# Designing a minibinder for the Glomeromycetes protein 11945_t:CDS:1

The target is 11945_t:CDS:1, a protein from Glomeromycetes fungi, or possibly one domain of it.

Target sequence: MSQKLSSTCYSTSSVSKTNLLSSLSSPSRSTKKRSIEIQAPTVLTCLTPKTCQLITIEYSIHACSSRLSRELEKVFPEVAADLGRCLVVPTFQKCEHDLVGVGPLVDKERDAKLEAFIEWGTSICEKLRQYGHWADITDPASGFPVFSSPGPSMYPDVEGAQQLLKYDVQNAGCCHILLHPQWGSKNYPATLFTTADADTLKNVISDCFRTESSKESY

Starting binder, 89 residues: MRKPIVAIEDEDGSASMILVPEGEGYALRVSSDGKNVVIEFDRDFVESMSLWDKRVLLFGILMELHKEGIIPKDKLTSLFNRLHEDLRR

Backbone model:
């Protein structure tokens, strides 16, 4: 397919288009405030609510820096006034295959992870919206919002996560690959956003996806 | 019309997008308030698209048509919602 993007190129191809987050990975990291980590990376094993896929997903919760919130205004223009208090939730699903590869098994897993994230994320967003809070995910394939009216910029999940987390990134031709500390390149990155407070977000995630033996059992 | 692989429209039918077999390939037909755009694709290109590929291509095309003034923002938002629903089937 001459015009088809490779799997990892989809998640990083916006780097050349947006310059939006390239400045976030650029110099002076030691001299600027970064987004504040509110919850360290936490791993869940859960079933997606509609298709009942068993997934392993890591998430963390961060408050936006003023720089990041201004860049998110181009992704979510209708809520621009509220993005100063936005929480950003980078997520990573554990994969069996290296999803930078090609072939029908890789394509199948990539599509399954996409569907699983959409289910995982919409369950949380729907609950948060029921409580009167704005929440959204970006489609990991297109980079555009799933609930909100789209803005002119897509959100690049890998470059966004690199700003929020100390995970390494590897160049693989036209693509950037996030190297998860436990799963290496076998991960599927995707992102959730909300203007809810952190305690509400934590409770919603726990209520939607907690098993009886989750972190509260310890 | 042969069976489309994607067919969406907004509530009042004033905006639509249809990807349908046509001739030896496929045609993507987008309509918004009387403005019409047709994009032709080779058969192999369309038939090899994964769900991921469809999301990249179709949401991208709708956004570009909006930036070109063909689809107003309210219809873009409606078509995005309908496309999300259609691609989850």
């Amino acid at each position: 397919m001459s015009q088809k993007l490779s799997s990892t190129c989809y998640s990083t191809s916006s780097v050349s288009k947006t310059n939006l987050l390239s400045s976030l990975s650029s110099p002076s990291r030691s001299t600027k405030k970064r987004s504040i980590e509110i919850q360290a990376p936490t791993v869940l094993t859960c079933l997606t609510p509609k298709t009942c896929q068993l997934i392993t997903i890591e998430y963390s919760i961060h408050a936006c820096s003023s720089r990041l919130s201004r860049e998110l205004e181009k992704v979510f223009p209708e809520v621009a006034a509220d993005l100063g208090r936005c929480l950003v939730v980078p997520t990573f699903q554990k994969c069996e295959h290296d999803l930078v590869g090609v072939g029908p098994l890789v394509d199948k897993e990539r599509d399954a992870k996409l569907e699983a994230f959409i289910e995982w994320g919409t369950s949380i967003c729907e609950k948060l919206r029921q409580y009167g809070h704005w929440a959204d995910i970006t489609d990991p394939a297109s980079g555009f919002p799933v609930f909100s009216s789209p803005g002119p910029s897509m959100y690049p999940d890998v470059e966004g996560a690199q700003q929020l987390l100390k995970y390494d990134v590897q160049n693989a031709g036209c693509c950037h690959i996030l190297l998860h500390p436990q799963w290496g390149s076998k991960n599927y990155p995707a992102t959730l956003f909300t203007t809810a407070d952190a305690d509400t977000l934590k409770n919603v995630i726990s209520d939607c996806f907690r098993t009886e033996s989750s972190k509260e059992s310890y | 019309m042969r069976k489309p692989i994607v067919a969406i429209e907004d509530e009042d039918g004033s905006a639509s997008m249809i990807l349908v077999p046509e001739g030896e390939g496929y045609a993507l037909r987008v309509s918004s308030d009387g403005k019409n755009v047709v994009i032709e694709f080779d058969r192999d290109f369309v038939e090899s698209m994964s769900l991921w590929d469809k999301r990249v291509l179709l949401f991208g095309i709708l956004m570009e048509l909006h930036k070109e003034g063909i689809i107003p923002k309210d219809k873009l938002t409606s078509l995005f919602n309908r496309l999300h629903e259609d691609l989850r089937r």

The target's site combines a helical stretch, from Asp107 to Thr122, with loops, chiefly the one spanning Asp139 to Pro152. All structures and binding effects here are computed predictions, not measurements. Each mutant is built on and compared with the template, the best design so far.

## 1. G60H

Problem: What does G60H, in binder helix 2, do?

Solution: The mutant scores far below the template. Gly60 has no steady target contact, and with histidine no reliable binding pose emerges. Lost contacts cannot explain this; there may be no room for a ring.

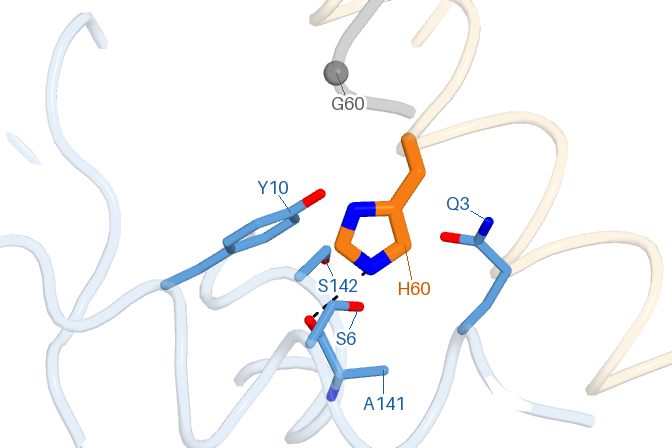
G60H near target Tyr10, Ala141 and Ser142, with the old side chain gray, the new one orange and target residues blue. Only one of the repeated predictions is pictured each time, with dashes for its possible hydrogen bonds; only those that persist from model to model count as bonds in the text.

## 2. F59M+K73L

Problem: How does F59M+K73L, spanning helices 2 and 3, fare?

Solution: Predicted binding is much weaker. In the template, Phe59 rests against target Ser142, while Lys73 grazes target Pro77, Ser149 and Pro150. The mutant gives up a ring and a charge and has no dependable pose. Either substitution could be responsible.

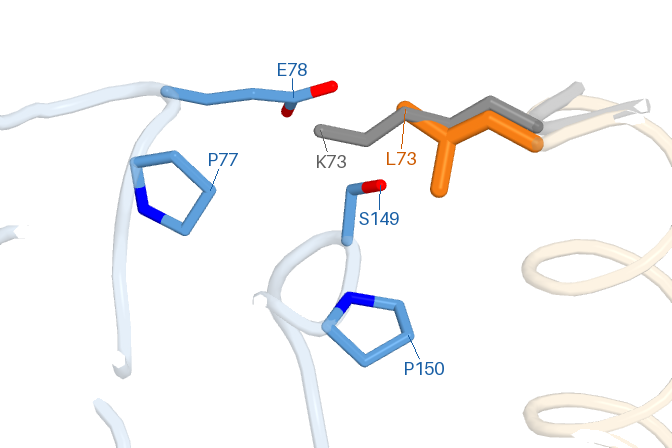
K73L, overlaid on the template's pose, with target Pro77, Ser149 and Pro150.

## 3. F80M

Problem: What follows from F80M in helix 3?

Solution: F80M is predicted to weaken binding greatly. Phe80 lies against target Phe144 and Pro150, whereas the methionine mutant cannot be placed with confidence. A flexible chain probably substitutes poorly for a flat ring against these cyclic side chains.

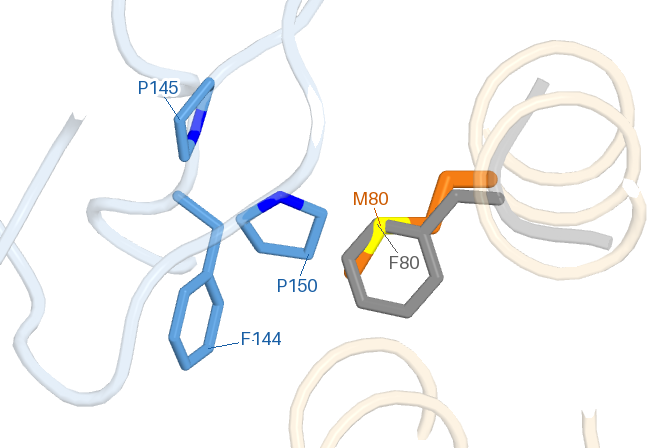
F80M beside target Phe144, Pro145 and Pro150.

## 4. F80W

Problem: How does F80W, at the same position, compare?

Solution: It scores below the template. Trp80 keeps the packing on target Phe144 and Pro150, and both it and binder His84 gain hydrogen bonds to the target's Pro145 backbone. However, the pose shifts: binder Phe45 leaves target Met1, and binder Trp52 leaves target Pro140 and Tyr188. The larger ring seems to gain locally at a cost elsewhere.

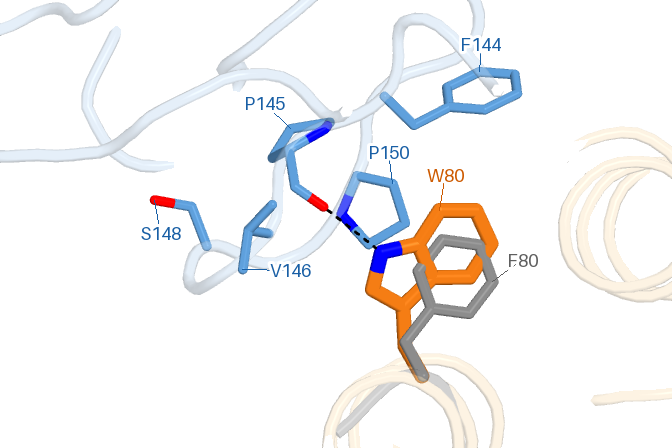
F80W with target Phe144, Pro145 and Pro150.

## 5. L76V

Problem: What is the effect of L76V in helix 3?

Solution: Predicted binding becomes far weaker. Leu76 touches target Pro150, but with valine the binder's placement is uncertain. Valine is shorter and less suited to helices, so it may fail to reach the proline or may unsettle the helix.

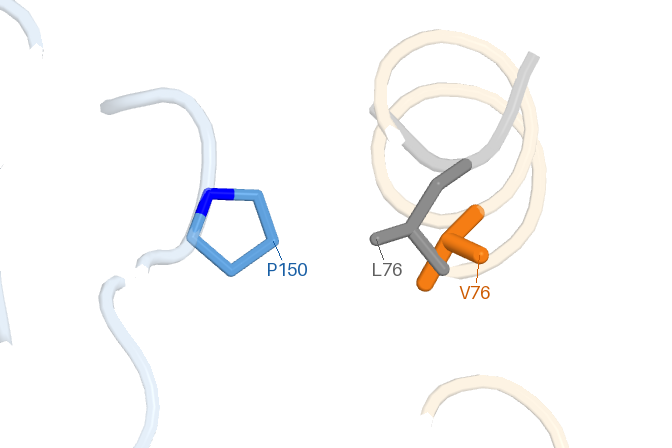
L76V, overlaid on the template's pose, with target Pro150.

## 6. T77I

Problem: Does T77I, also in helix 3, change predicted binding?

Solution: Yes, it is predicted to weaken binding sharply. Binder Thr77 packs against and hydrogen-bonds to target Ser149; the mutant has no trustworthy pose. Isoleucine keeps the branching but lacks the hydroxyl, suggesting that the polar contact matters.

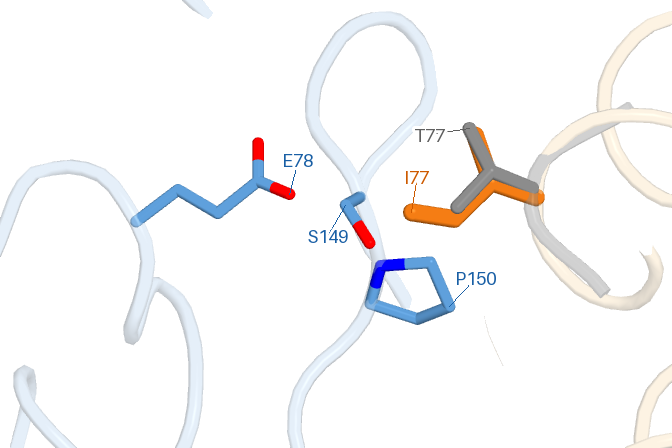
T77I, overlaid on the template's pose, with target Glu78, Ser149 and Pro150.

## 7. F59Y

Problem: How does F59Y in helix 2 score?

Solution: It scores far below the template. Phe59 meets target Ser142, and adding just a hydroxyl leaves no convincing pose. The ring may sit too snugly to accept an extra polar group.

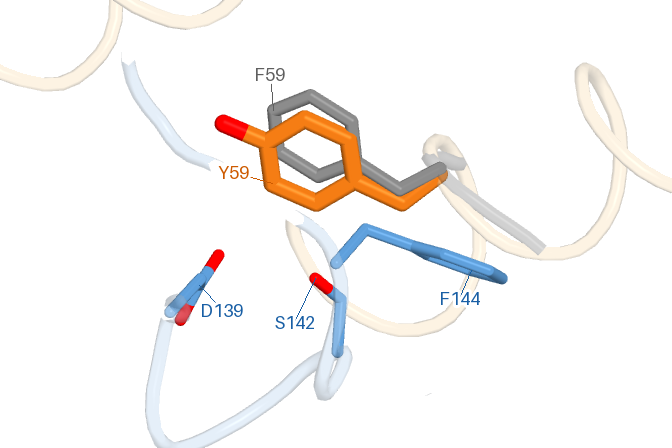
F59Y, overlaid on the template's pose, with target Asp139, Ser142 and Phe144.

## 8. L51R+F59V

Problem: What happens with L51R+F59V, both in helix 2?

Solution: The pair is predicted to weaken binding severely. Leu51 lies against target Asp111, Leu114 and Glu115, with a backbone hydrogen bond to Asp111. Arginine might complement those acids, but no reliable pose forms. Since valine also removes the ring facing target Ser142, arginine's own effect is unknown.

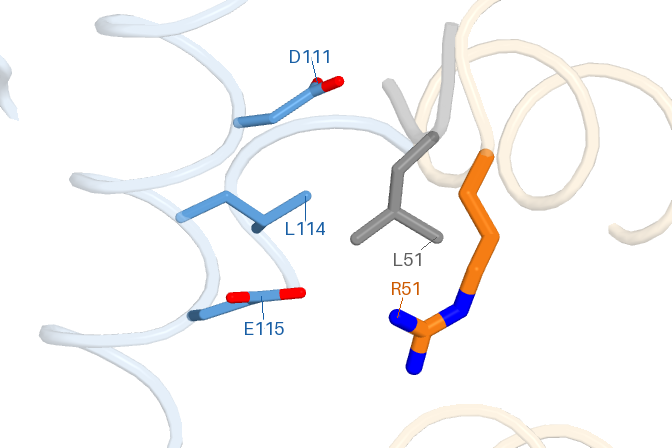
L51R, overlaid on the template's pose, with target Asp111, Leu114 and Glu115.

## 9. F59L+K73E

Problem: Where does F59L+K73E stand against the template?

Solution: It scores far below it, with no dependable pose. Leucine keeps position 59 hydrophobic but offers target Ser142 no flat ring. Glutamate reverses the charge of Lys73, which skims the target's loops. Their effects cannot be separated.

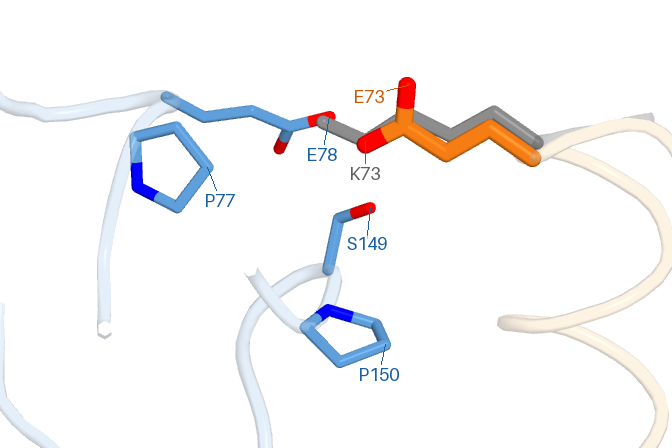
K73E, overlaid on the template's pose, with target Pro77, Glu78, Ser149 and Pro150.

## 10. W52L

Problem: What does W52L, early in helix 2, do?

Solution: Predicted binding is much weaker. Trp52 contacts target Tyr10, Arg110, Pro140, Ala141 and Tyr188, and its backbone hydrogen-bonds to target Asp111. The mutant cannot be placed reliably. Leucine plausibly gives up broad packing without offering a polar interaction in return.

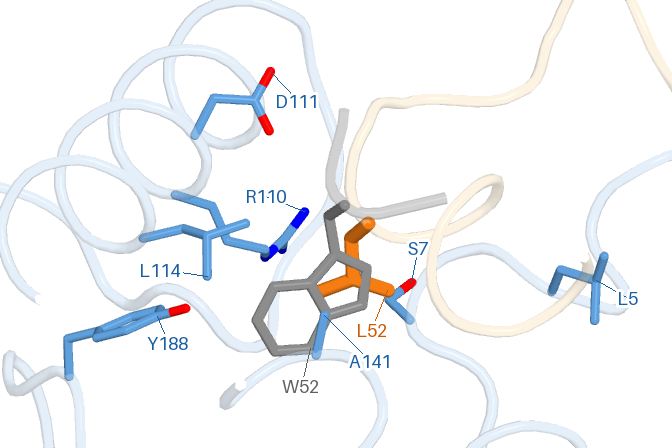
W52L with target Arg110, Asp111, Ala141 and Tyr188.

## 11. D44L+V56A

Problem: How does D44L+V56A, in helices 1 and 2, perform?

Solution: The mutant scores above the template and replaces it. Asp44 only brushes target Met1, and Leu44 has no steady contact. Ala56 keeps valine's contact with target Ala141 but loses target Tyr10. Binder Ser48 gains a backbone hydrogen bond to target Lys4, and Trp52 trades target Pro140 for Leu114. A smaller residue 56 may let the helix settle, but neither substitution is tested alone.

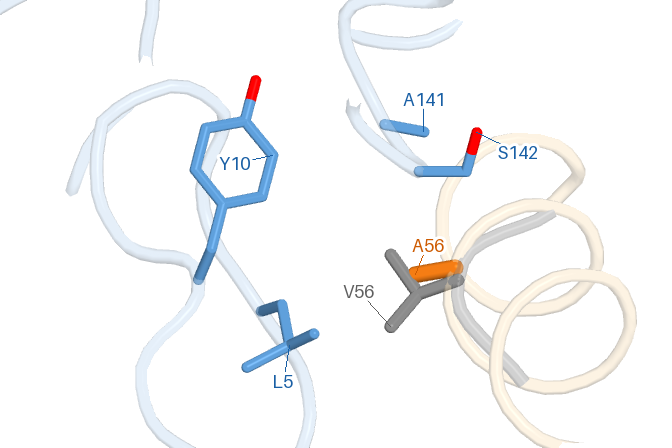
V56A with target Tyr10, Ala141 and Ser142.

## 12. L51M

Problem: What comes of L51M in helix 2?

Solution: Predicted binding is essentially unchanged, so the template stays. Met51 retains leucine's packing and backbone hydrogen bond with target Asp111 but loses target Leu114 and Glu115. Binder Ser50 now touches target Asp107, perhaps compensating. The backbone bond may matter more than the exact side chain.

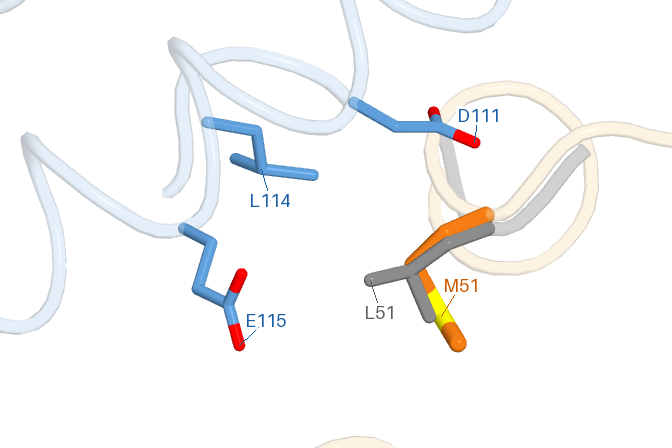
L51M with target Asp111, Leu114 and Glu115.

## 13. F59H

Problem: How does F59H in helix 2 fare?

Solution: It is predicted to weaken binding greatly. Phe59 presses on target Ser142, while the smaller, polar histidine yields no credible pose. Together with the tyrosine result, this suggests that aromaticity is insufficient without phenylalanine's shape and nonpolar character.

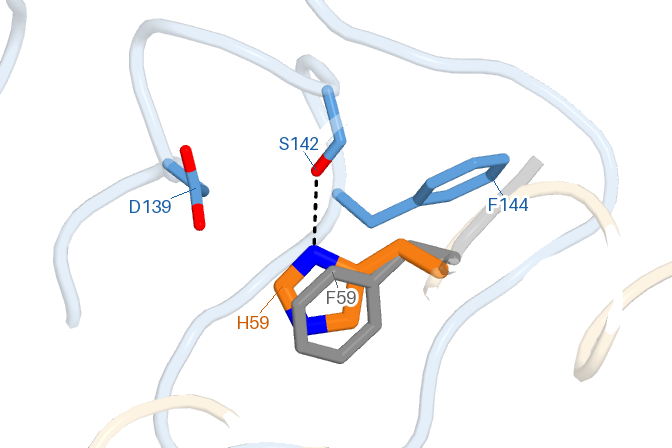
F59H with target Asp139, Ser142 and Phe144.

## 14. S50I+E64L

Problem: What does S50I+E64L, in helix 2 and the loop before it, do?

Solution: The mutant scores far below the template, and its pose is uncertain. Ser50 lightly touches target Asp107 and Asp111, while Glu64 has no steady target contact. Isoleucine may suit that acidic patch poorly, but losing the glutamate could also be responsible.

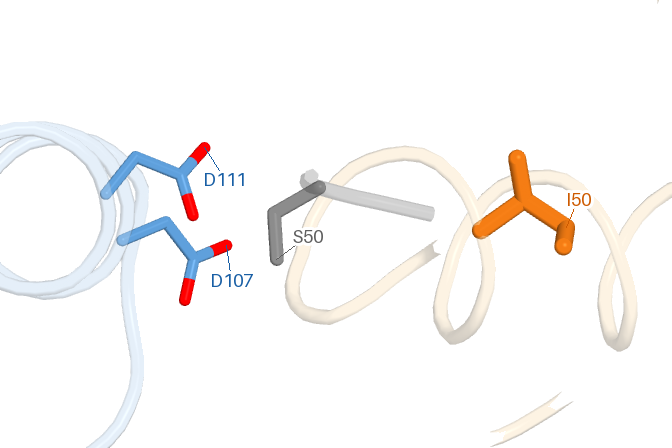
S50I, overlaid on the template's pose, with target Asp107 and Asp111.

## 15. S50T

Problem: What is the effect of S50T in that loop?

Solution: Predicted binding is stronger, and this mutant becomes the template. Thr50 packs against target Asp107, which serine only grazes. The gain comes although binder Ser48 loses its bond to target Lys4 and Lys73 loses packing on target Pro150. Threonine probably fills space with its methyl while keeping a hydroxyl suited to the acidic surroundings.

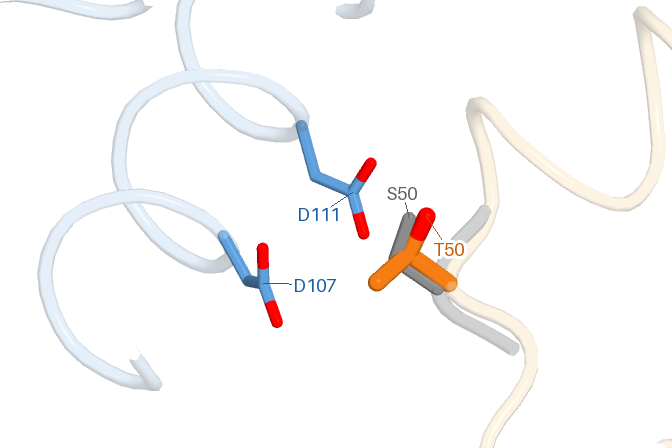
S50T with target Asp107 and Asp111.

## 16. W52M+M63L

Problem: How does W52M+M63L, both in helix 2, score?

Solution: It scores far below the template. Met52 preserves tryptophan's current contacts with target Arg110, Asp111, Leu114 and Ala141. Leu63 keeps target Phe144 but loses Pro150, and binder Lys67 loses its packing and hydrogen bond with target Pro152. Binder Arg55 trades packing on target Asp139 for Ala141, while His84 gains target Asp139. The looser hold on the prolines points toward M63L, though neither substitution is isolated.

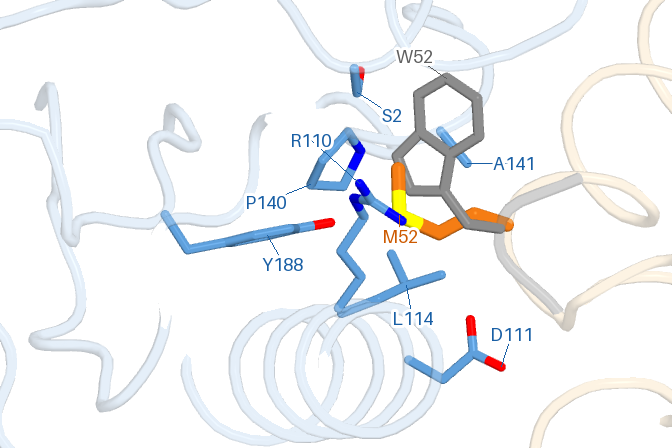
W52M with target Arg110, Asp111, Leu114 and Ala141.

## 17. W52T

Problem: What follows from W52T in helix 2?

Solution: W52T is predicted to strengthen binding and is carried forward. Thr52 gives up target Leu114 and Ala141, keeps target Arg110 and the backbone bond to Asp111, and adds a side-chain hydrogen bond to Asp111. The pose shifts, bringing binder Arg55 against target Ala141 and Met63 against target Pro152. The hydroxyl, which leucine and methionine lack, may more than repay the lost bulk, although those residues were tried in different backgrounds.

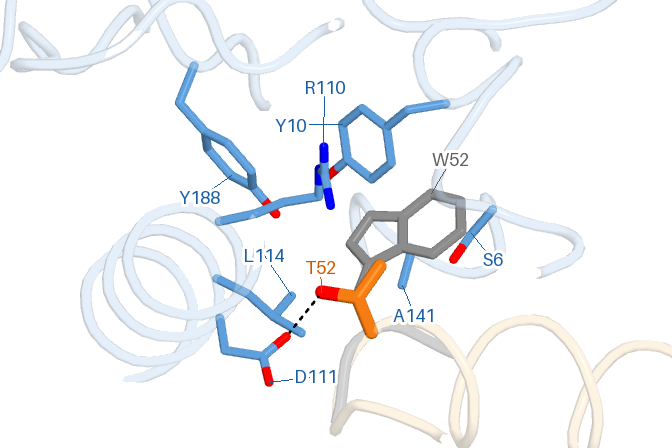
W52T with target Arg110, Asp111, Leu114 and Ala141.

## 18. N81S

Problem: Does N81S in helix 3 alter predicted binding?

Solution: It scores about level with the template and is not kept. Asn81 just reaches target Val146 and Phe147, while serine makes no steady contact. Binder Met63 also slips off target Pro152. Position 81 appears peripheral.

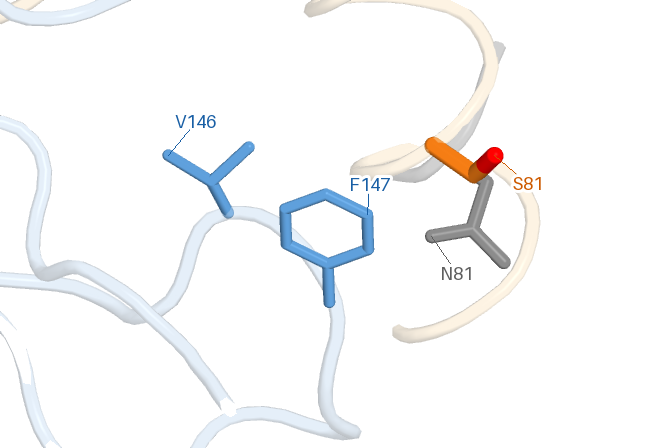
N81S with target Val146 and Phe147.

## What this target wants from a binder

The best design is mutant 17, carrying D44L+S50T+W52T+V56A. It scores far above the starting binder, and its interface is predicted with confidence.

Final sequence: MRKPIVAIEDEDGSASMILVPEGEGYALRVSSDGKNVVIEFDRLFVESMTLTDKRALLFGILMELHKEGIIPKDKLTSLFNRLHEDLRR

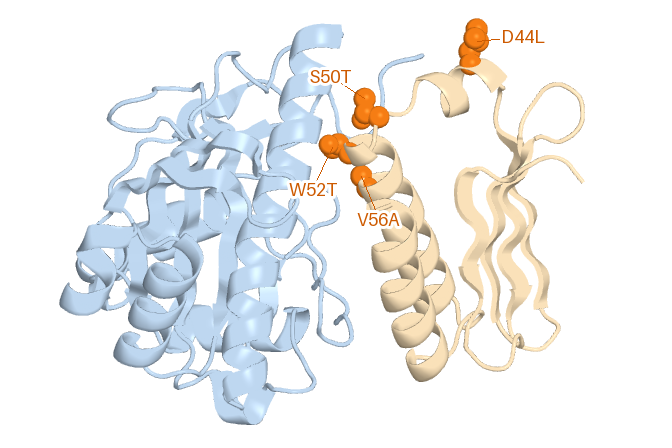
The final complex, with the target pale blue, the binder pale orange and side chains that differ from the start as orange spheres.

At the target's acidic helix, the predictions favor small hydroxyl-bearing residues: binder Thr50 against Asp107 and Thr52 bonded to Asp111. Binder position 51 adds a backbone bond to Asp111 and accepts leucine or methionine. Binder Arg55 forms a salt bridge with target Asp139, though no mutant tests it. Alanine at binder position 56 is favored together with Leu44.

Along the target's long loop, the predictions favor close-fitting nonpolar side chains: binder Phe59 on Ser142, Met63 and Phe80 on Phe144 and Pro150, and Leu76 on Pro150. Binder Thr77 supplies a hydroxyl for target Ser149, while binder Lys67, Lys73 and His84 hydrogen-bond to the loop's backbone.

The predictions argue against replacing either of those phenylalanines, putting histidine at binder position 60, shortening Leu76, removing the Thr77 hydroxyl, or using leucine at binder position 52.